The surface this antibody covers is mostly helical. Greasy leucine, alanine and tyrosine side chains lie among several negatively charged glutamates, with an arginine at one side and a short glycine-containing stretch where backbone is exposed. The target is a putative zinc-finger domain-containing protein from Mycobacteriales, and the sequence shown may be only one of its domains. Nothing here has been measured at the bench: the structures and the binding outcomes are all computed.

Target: MDCQDLVELVTAYLEDDMDPDARARFETHLGECSGCATYLEQIEQTVHTLGALPPEELDPALRDRLLDAFREWR

Starting antibody, heavy and light variable domains: VH: QVQLQESGPGLVAPSQSLSITCTVSGFPMRYYFINWVRQPPGKGLEWLGMIIGERVTYYNSALKSRLSISKDNSKSQVFLKMNSLHTDDTARYYCARTGNNALDYWGQGTTLTVSS VL: DIVLTQSPASLSASVGETVTITCRASGNIDNNLAWYQQKQGKSPQLLVYYADNLEDGVPSRFSGSGSGTQYSLKINSLQPDDFGSYYCQHYGGNSVTFGGGTKLEIK

This is the structural model for those sequences.
């Protein structure tokens, strides 16, 4: 698994939607590459930040576009 | 400001169990292996095991029957438990984070003495 | 399981000298090797990862090299602050292994 493979699987990992072997390969790569681990923490922080904004602070259309940009936002 | 800090009982009698806590800050530990390493006085480093994700664990095969590593991601804590202590288990116990297949950040360690 | 053998077990050198510490693996480890410095009474500190990558903040007089089963840590222009113990480490996917250590003493 390389860094690009990991990026494509981030949503599946965060949603616990991976079989055990795929999860093990993903987690092995997190140990191999500190940049990928940092990437995940940055994605998680971004998701939490967007979800914490009150609806009235963002234009609804803009909020929907931002949430769509992060694909599979929870 | 990545930080790791160990806390434990200090002194334990033989045949009892050890419980040591690693508290981390400055990073979300779910995405990092957290390792336990010990060092007997005047001796080298011995890896004990590691944990990542929700609860995926790996152990030193020579010690696996006596070890249990667990974590609470919401409290940023990792726990080491070791049963059936011997005086040979006297050591400084460290927790450390994996980055690039190395241990890039270490706690200060906590000393365990196993003595009657 | 991979066994790491460090040599020498101890070494004395003077300030300004260049020293080399070696780590031999019992099988090919494909540069999955790190080096640590441990000063008396302190936690280990990472110097080198993946055989030859210098960790941020480590002085450039430290360098790692090697491949396959043979690896070395080189310290150029030895400083008083460099004495202590040095360990190599291998990551085997599901396990971590340390070498026996090398104690560096300054004459």
């Amino acid at each position: 698994m390389d860094c690009q493979d990991l990026v494509e699987l981030v949503t599946a990992y965060l949603e616990d939607d991976m079989d055990p072997d795929a999860r093990a390969r993903f987690e092995t790569h997190l140990g191999e590459c500190s940049g990928c681990a940092t990437y995940l923490e940055q994605i998680e922080q971004t998701v939490h930040t967007l979800g914490a904004l009150p609806p009235e602070e963002l234009d609804p259309a803009l909020r929907d576009r931002l949430l769509d940009a992060f694909r599979e936002w929870r | 400001q990545v930080q790791l800090q160990e806390s434990g009982p200090g002194l334990v009698a033989p045949s009892q169990s050890l419980s040591i806590t690693c508290t981390v800050s400055g990073f979300p530990m779910r995405y990092y292996f957290i390792n336990w390493v010990r060092q007997p006085p005047g001796k080298g480093l011995e890896w004990l095991g590691m944990i990542i994700g929700e609860r995926v664990t790996y152990y030193n095969s020579a010690l696996k029957s006596r070890l249990s590593i667990s974590k609470d991601n919401s409290k940023s804590q990792v726990f080491l438990k070791m049963n059936s202590l011997h005086t040979d288990d006297t050591a400084r116990y460290y927790c450390a984070r994996t980055g690039n297949n190395a241990l890039d950040y270490w706690g200060q360690g906590t000393t365990l003495t196993v003595s009657s | 399981d991979i066994v790491l053998t460090q040599s020498p077990a101890s070494l004395s050198a003077s300030v300004g000298e260049t020293v080399t510490i070696t780590c031999r693996a019992s099988g090919n480890i494909d540069n999955n090797l790190a080096w640590y410095q441990q000063k008396q009474g302190k936690s280990p500190q990472l110097l080198v990862y993946y055989a030859d990558n210098l960790e941020d903040g480590v002085p450039s007089r430290f360098s790692g090299s090697g491949s396959g089963t043979q690896y070395s840590l080189k310290i150029n222009s030895l400083q008083p602050d460099d004495f202590g113990s040095y360990y190599c480490q291998h990551y085997g996917g599901n396990s971590v292994t340390f070498g026996g250590g090398t104690k560096l003493e300054i004459k």

Residues are numbered sequentially along each chain, not by an antibody scheme. In the starting model the heavy chain does most of the work. CDR-H1, its first binding loop, covers target Tyr13, Leu14, Ala37, Leu40, Glu41 and Glu44. CDR-H2 sits over target Glu27 and Leu30, and CDR-H3 follows target Gly31 to Ser34. The light chain adds a hydrogen bond from Tyr50 to the backbone of target Glu32. Each step is judged against the parent sequence, meaning the best design so far.

## Step 1: heavy-chain Val56 to Asp

Is the heavy-chain Val56 to Asp variant, a swap in CDR-H2, worth synthesizing if the goal is tighter predicted binding?

Result: Yes, likely worth it; predicted binding is better, and the swap joins the parent sequence. Val56 only grazes target Glu27. Asp56 packs against Glu27 and forms a salt bridge with target Arg23. The attraction to Arg23 probably outweighs the nearby like charge of Glu27.

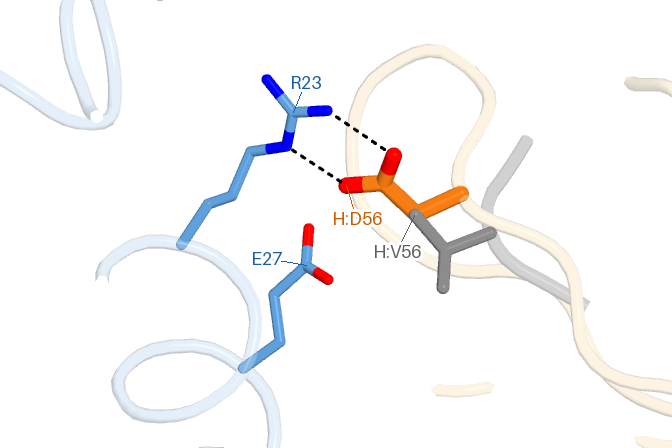
Heavy-chain Val56 to Asp, with the old side chain in gray, the new one in orange, and target Arg23 and Glu27 in blue. These views use one predicted model apiece and draw its polar contacts as dashes; the discussion ignores those that don't recur across predictions.

## Step 2: heavy-chain Arg30 to Phe and Tyr31 to Met

Say whether heavy-chain Arg30 to Phe together with Tyr31 to Met, both in CDR-H1, raises predicted binding.

Result: It doesn't; the model expects much weaker binding, and the parent sequence stands. Arg30 makes only marginal contact, while Tyr31 packs on target Leu14, Leu40, Glu41 and Glu44 and hydrogen-bonds to Glu44. The variant has no reliably modelled placement, so its new contacts cannot be read. Met cannot replace Tyr31's hydrogen bond, which may contribute, but the two swaps are not separated.

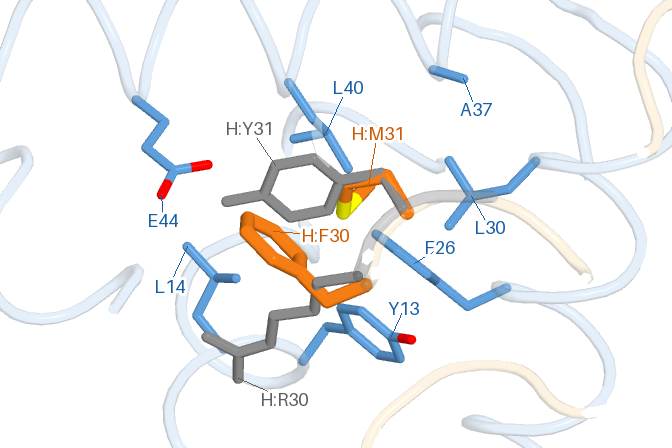
Heavy-chain Arg30 to Phe and Tyr31 to Met, laid onto the earlier design's pose, near target Tyr13, Leu14, Leu40 and Glu44.

## Step 3: heavy-chain Pro28 to Phe and Tyr32 to Asp

If heavy-chain Pro28 to Phe and Tyr32 to Asp were made in CDR-H1, would the result be a stronger or weaker predicted binder?

Result: Weaker, by a large predicted margin; neither swap is kept. In the parent sequence Pro28 packs on target Glu41, and Tyr32 packs on target Ala37 and hydrogen-bonds to Glu41. The variant's pose is too uncertain to supply new contacts. Placing a negative Asp near negative Glu41 is a likely problem, though Phe28 may share the blame.

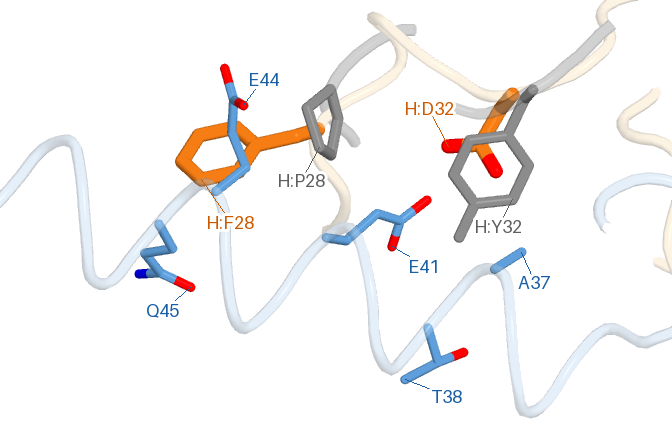
Heavy-chain Pro28 to Phe and Tyr32 to Asp, near target Ala37, Glu41 and Glu44.

## Step 4: light-chain Tyr91 to His

Is the light-chain Tyr91 to His variant, a swap in CDR-L3, worth synthesizing if the aim is a gain in predicted binding?

Result: Yes, likely worth it; predicted binding improves, and His91 is carried forward. Neither Tyr91 nor His91 has a steady contact with the target, so the contacts do not explain the gain.

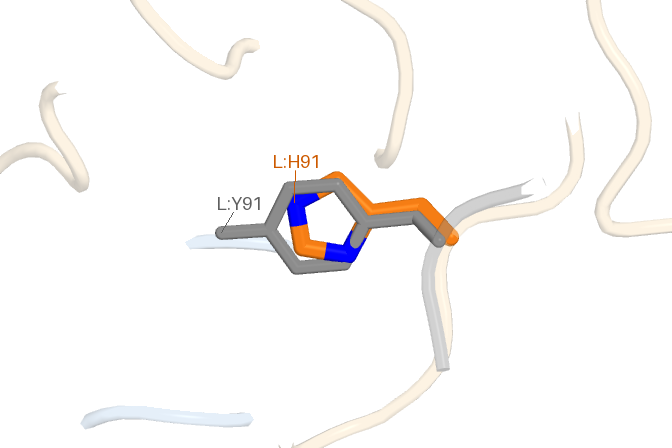
Light-chain Tyr91 to His, with no target residue close enough to be drawn.

## Step 5: heavy-chain Asp56 to Val

Say whether heavy-chain Asp56 to Val, which restores the starting residue in CDR-H2, raises predicted binding now that light-chain His91 is present.

Result: It doesn't; predicted binding drops sharply, and Asp56 stays. Asp56 has its salt bridge with target Arg23 and packs on Glu27, whereas Val56 merely brushes both. An uncharged side chain cannot form that salt bridge, which probably accounts for much of the loss.

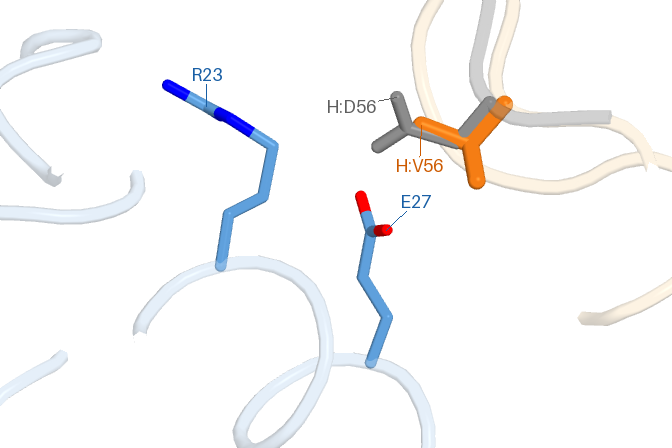
Heavy-chain Asp56 to Val, near target Arg23 and Glu27.

## Step 6: heavy-chain Asp56 to Val and Asn101 to Gly

If heavy-chain Asp56 to Val in CDR-H2 were combined with Asn101 to Gly in CDR-H3, would the result be a stronger or weaker predicted binder?

Result: Weaker, and by a wide predicted margin; the parent sequence is unchanged. Asp56 starts with its Arg23 salt bridge, while Asn101 pairs backbone to backbone with target Gly31 and packs on Glu32. The variant has no dependable pose. Step 5 shows that Val56 alone is predicted to be costly, so what Gly101 adds remains unknown.

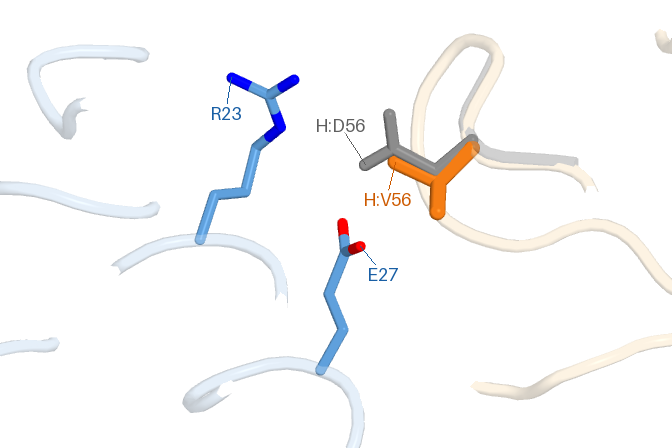
Heavy-chain Asp56 to Val from the paired variant, laid onto the earlier design's pose, near target Arg23 and Glu27.

## Step 7: heavy-chain Tyr58 to Gln and Thr98 to Ile

Is the variant with heavy-chain Tyr58 to Gln in CDR-H2 and Thr98 to Ile in CDR-H3 worth synthesizing if the goal is tighter predicted binding?

Result: No; it is predicted to bind much worse, and neither swap is kept. Tyr58 makes only faint contact with target Ala24, and Gln58 has no steady contact. Residue 98 packs on target Gly31 both as Thr and as Ile. Such small changes do not explain so large a predicted loss, nor do they show which swap causes it.

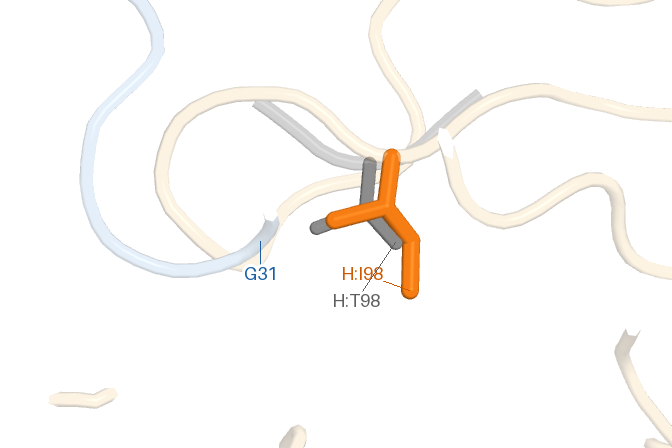
Heavy-chain Thr98 to Ile, near target Gly31.

## Step 8: heavy-chain Pro28 to Asn and Tyr31 to Phe

Say whether heavy-chain Pro28 to Asn together with Tyr31 to Phe, both in CDR-H1, raises predicted binding.

Result: It does, according to the model, and both swaps enter the parent sequence. Asn28 keeps Pro28's packing on target Glu41 and adds a backbone hydrogen bond to Glu41 and a hydrogen bond to Glu44. Phe31 gives up Tyr31's hydrogen bond to Glu44 but still packs on Leu14, Leu40, Glu41 and Glu44, and now on Tyr13. Unchanged Arg30 gains packing on Leu14 and a salt bridge with Glu44. The added polar and charged contacts may outweigh the lost one, but the pair shares the credit.

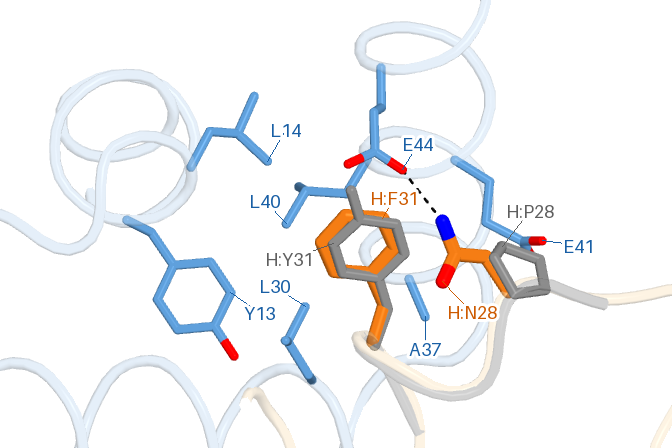
Heavy-chain Pro28 to Asn and Tyr31 to Phe, near target Tyr13, Leu14, Leu40, Glu41 and Glu44.

## Step 9: heavy-chain Ile52 to Phe and Asn101 to Ser

If heavy-chain Ile52 to Phe in CDR-H2 and Asn101 to Ser in CDR-H3 were made, would the result be a stronger or weaker predicted binder?

Result: Weaker, with a large predicted drop; the parent sequence holds. Phe52 still packs on target Glu27 and Leu30, as Ile52 does. Ser101 keeps the backbone pairing with Gly31 but loses Asn101's packing on Glu32. Elsewhere, Arg30 loses its contacts with Leu14, and Phe33 its packing on Glu27. The bulkier Phe may disturb its neighbors, but the pair leaves that open.

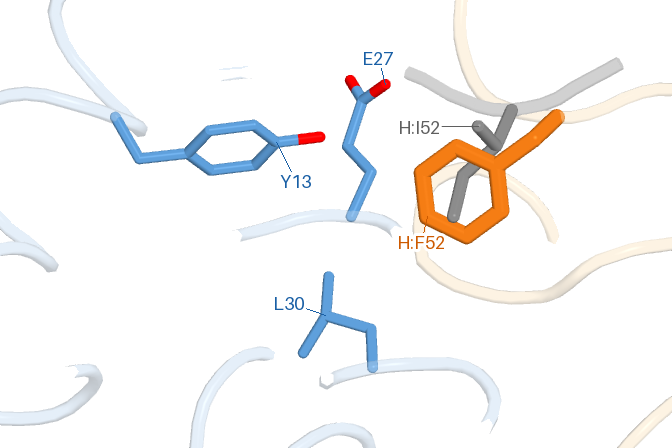
Heavy-chain Ile52 to Phe, near target Tyr13, Glu27 and Leu30.

## Step 10: heavy-chain Asp56 to Trp and Asn101 to Asp

Is the variant with heavy-chain Asp56 to Trp in CDR-H2 and Asn101 to Asp in CDR-H3 worth synthesizing if the aim is a gain in predicted binding?

Result: No; the model expects far weaker binding, and both swaps are dropped. They replace the residue paired with target Arg23 and the one packed on target Glu32. No trustworthy pose shows what takes their place. Trp lacks the negative charge that suits Arg23, a plausible part of the loss, but Asp101 could also matter.

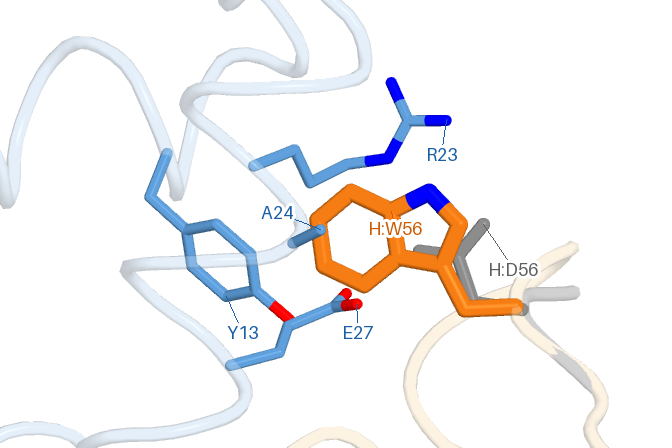
Heavy-chain Asp56 to Trp, laid onto the earlier design's pose, near target Arg23, Ala24 and Glu27.

## Step 11: heavy-chain Gly99 to Ser

Say whether heavy-chain Gly99 to Ser, in CDR-H3, raises predicted binding.

Result: It doesn't; predicted binding is flat, and Gly99 remains. Both Gly99 and Ser99 lie at the edge of contact with target Gly31 and Ser34. The small added side chain apparently changes little there.

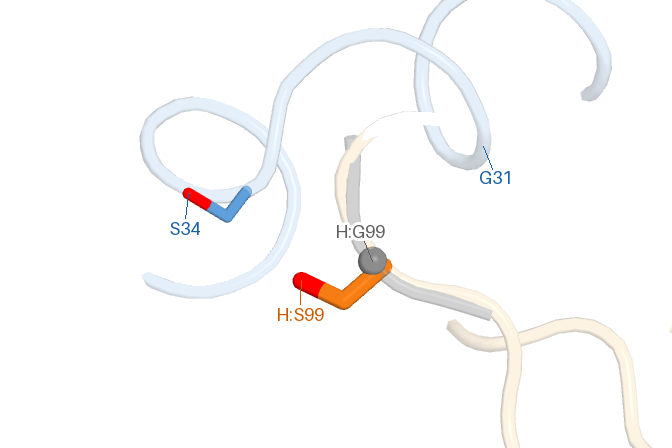
Heavy-chain Gly99 to Ser, near target Gly31 and Ser34.

## Step 12: heavy-chain Tyr58 to Asn

If heavy-chain Tyr58 to Asn were made in CDR-H2, would the result be a stronger or weaker predicted binder?

Result: Neither; it is predicted to be comparable, and the parent sequence keeps Tyr58. Tyr58 has only a slight contact with target Ala24, and Asn58 has none that is steady. With so little contact to lose, a flat result is unsurprising.

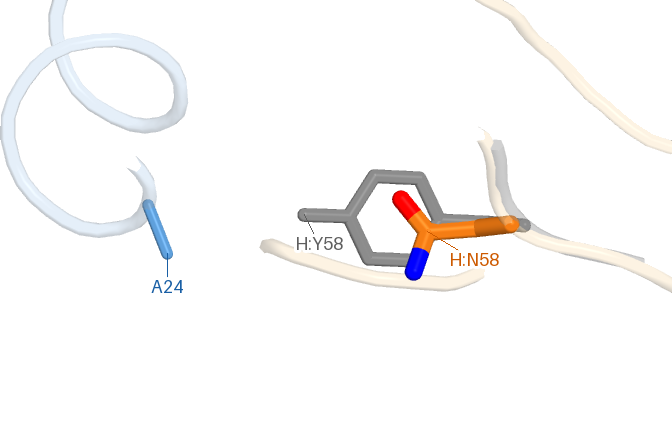
Heavy-chain Tyr58 to Asn, near target Ala24.

## Step 13: heavy-chain Ile52 to Val

Is the heavy-chain Ile52 to Val variant, a swap in CDR-H2, worth synthesizing if the goal is tighter predicted binding?

Result: No; it is predicted to bind much worse, so Ile52 stays. Ile52 packs on target Glu27 and Leu30; the smaller Val52 reaches only Glu27. Asp56 also loses its salt bridge with Arg23 and its packing on Glu27. Val's smaller greasy surface is a likely contributor.

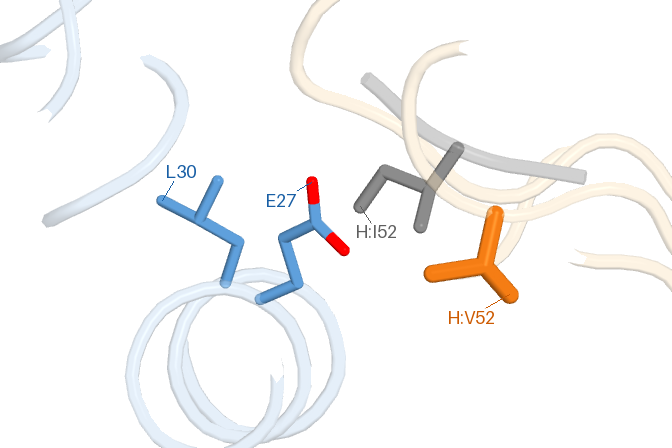
Heavy-chain Ile52 to Val, near target Glu27 and Leu30.

## Step 14: heavy-chain Phe31 to Leu

Say whether heavy-chain Phe31 to Leu, in CDR-H1, raises predicted binding.

Result: It doesn't; the prediction is for weaker binding, and Phe31 is retained. Phe31 packs on target Tyr13, Leu14, Leu40, Glu41 and Glu44, while Leu31 packs only on Leu40 and Trp73. Arg30 loses its salt bridge with Glu44 and its hydrogen bond to the backbone of Leu14. Tyr58 gains a hydrogen bond to Glu27, which apparently does not compensate. Leu is smaller and not aromatic, so it probably covers this patch less well.

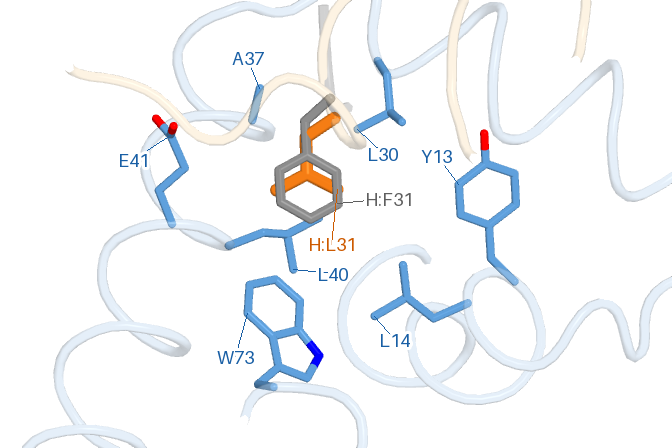
Heavy-chain Phe31 to Leu, near target Tyr13, Leu14, Leu40 and Trp73.

## Step 15: heavy-chain Phe27 to Ser and Asn101 to Lys

If heavy-chain Phe27 to Ser in CDR-H1 and Asn101 to Lys in CDR-H3 were made, would the result be a stronger or weaker predicted binder?

Result: Weaker, on the model's prediction, and neither swap is adopted. Residue 27 barely meets target Glu41 before or after. Lys101 retains Asn101's backbone pairing with Gly31 and packing on Glu32, and even adds a salt bridge with Glu32. The listed contacts therefore do not explain the loss, and the swaps are not separated.

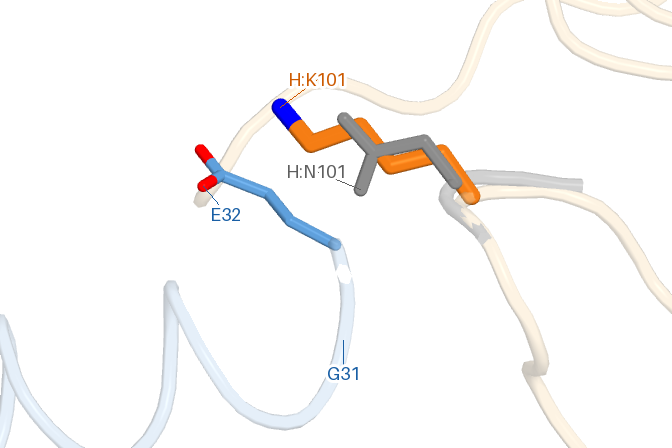
Heavy-chain Asn101 to Lys, near target Gly31 and Glu32.

## Step 16: heavy-chain Tyr32 to Trp and Ile52 to Val

Is the variant with heavy-chain Tyr32 to Trp in CDR-H1 and Ile52 to Val in CDR-H2 worth synthesizing if the aim is a gain in predicted binding?

Result: No; weaker binding is predicted, and the parent sequence is kept. Trp32 preserves Tyr32's packing on target Ala37 and Glu41 and its hydrogen bond to Glu41, and adds packing on Ser34. Val52 loses Ile52's contact with Leu30, and Asp56 no longer packs on Glu27. Since Val52 alone is predicted to be harmful in step 13, it probably contributes here; the effect of Trp32 by itself is unknown.

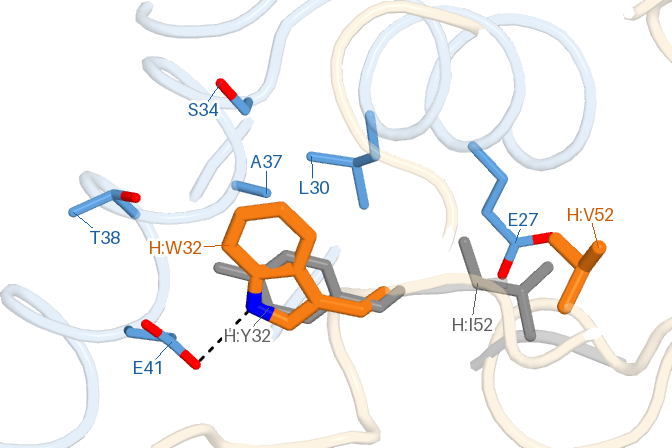
Heavy-chain Tyr32 to Trp and Ile52 to Val, near target Glu27, Leu30, Ser34, Ala37 and Glu41.

## Step 17: heavy-chain Phe31 to Tyr and Asp56 to Tyr

Say whether heavy-chain Phe31 to Tyr in CDR-H1, combined with Asp56 to Tyr in CDR-H2, raises predicted binding.

Result: It doesn't; predicted binding falls sharply, and both swaps are rejected. Tyr31 keeps all of Phe31's packing, adds Leu30 and regains the hydrogen bond to target Glu44. Arg30, however, loses its contacts with Leu14 and Glu44. Tyr56 packs on Arg23 but lacks the charge for Asp56's salt bridge, a likely cost. This pair cannot show how much each swap matters.

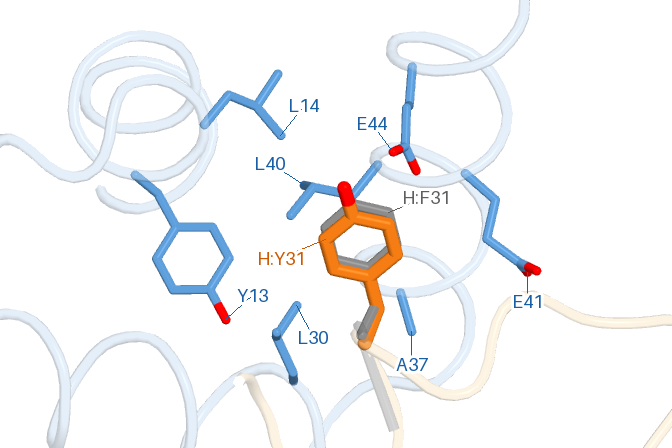
Heavy-chain Phe31 to Tyr, near target Tyr13, Leu14, Leu30, Leu40 and Glu44.

## Step 18: heavy-chain Asp56 to Tyr

If heavy-chain Asp56 to Tyr were made alone in CDR-H2, would the result be a stronger or weaker predicted binder?

Result: Weaker, again by a large predicted margin, so Asp56 stays. Tyr56 packs on target Arg23, but the salt bridge and the packing on Glu27 are gone. Contact with Arg23 does not seem to be enough; the opposite charge probably matters. This swap alone is predicted to be damaging, so it may account for much of the loss in step 17.

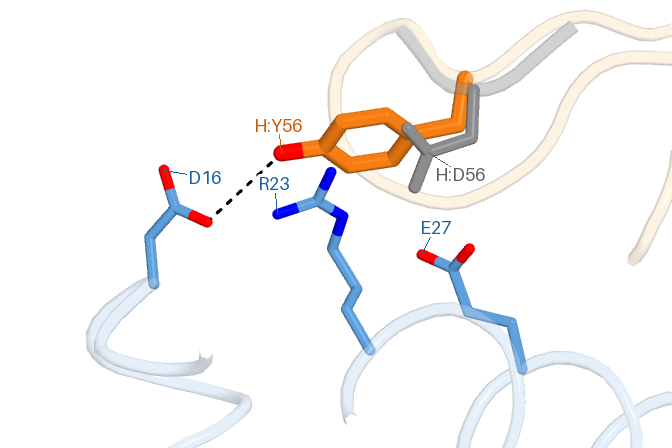
Heavy-chain Asp56 to Tyr, near target Asp16, Arg23 and Glu27.

## The final design and what the target wants

The best design overall carries heavy-chain Val56 to Asp, Pro28 to Asn and Tyr31 to Phe, plus light-chain Tyr91 to His. Its predicted binding is far better than the starting antibody's.

Final antibody, heavy and light variable domains: VH: QVQLQESGPGLVAPSQSLSITCTVSGFNMRFYFINWVRQPPGKGLEWLGMIIGERDTYYNSALKSRLSISKDNSKSQVFLKMNSLHTDDTARYYCARTGNNALDYWGQGTTLTVSS VL: DIVLTQSPASLSASVGETVTITCRASGNIDNNLAWYQQKQGKSPQLLVYYADNLEDGVPSRFSGSGSGTQYSLKINSLQPDDFGSYYCQHHGGNSVTFGGGTKLEIK

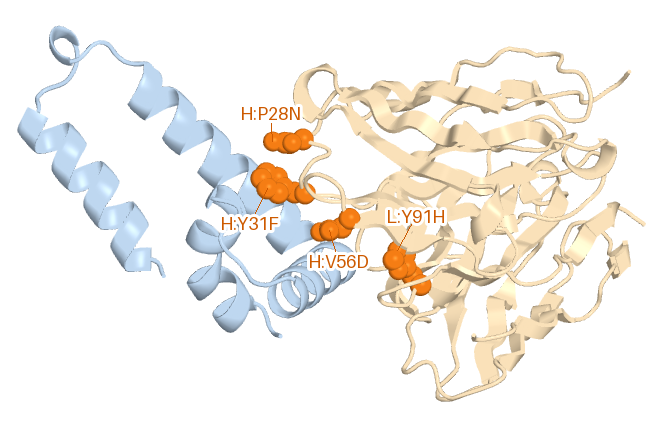
The whole final complex, with the target in pale blue, the binder in pale orange, and the side chains that differ from the start as orange spheres.

The predictions most clearly favor a negative side chain at heavy-chain position 56, facing target Arg23. Val and Tyr there are each predicted to be much worse on their own, and Trp does poorly in a pair. At position 52 they favor Ile, which reaches both Glu27 and Leu30. Val alone is predicted to be costly, and Phe does poorly alongside another swap.

In CDR-H1, the predictions favor a broad aromatic side chain at position 31, over Tyr13, Leu14 and Leu40. Phe beats Leu directly, but Phe and Tyr are never compared alone. Asn28 arrives with Phe31, so its polar contacts with Glu41 and Glu44 are promising rather than proven. Arg30 suits Glu44 by charge, and Tyr32 meets Ala37 and Glu41; both were changed only in pairs, so their individual value is less certain.

In CDR-H3, keeping Asn101 looks prudent: Gly, Ser, Asp and Lys all appear in weaker predicted variants, though always with a second swap. Asn100 and light-chain Tyr50 hold hydrogen bonds in the final model but are never varied. Ser99 and Asn58 look tolerated without helping, and the predicted benefit of light-chain His91 has no contact-based explanation.

What the predictions advise against, then, is losing the charge opposite Arg23, trimming the greasy contact at Leu30, or shrinking the aromatic cover at position 31. Adding negative charge beside the target's glutamates also looks risky, unless, as with Asp56, a positive partner is within reach.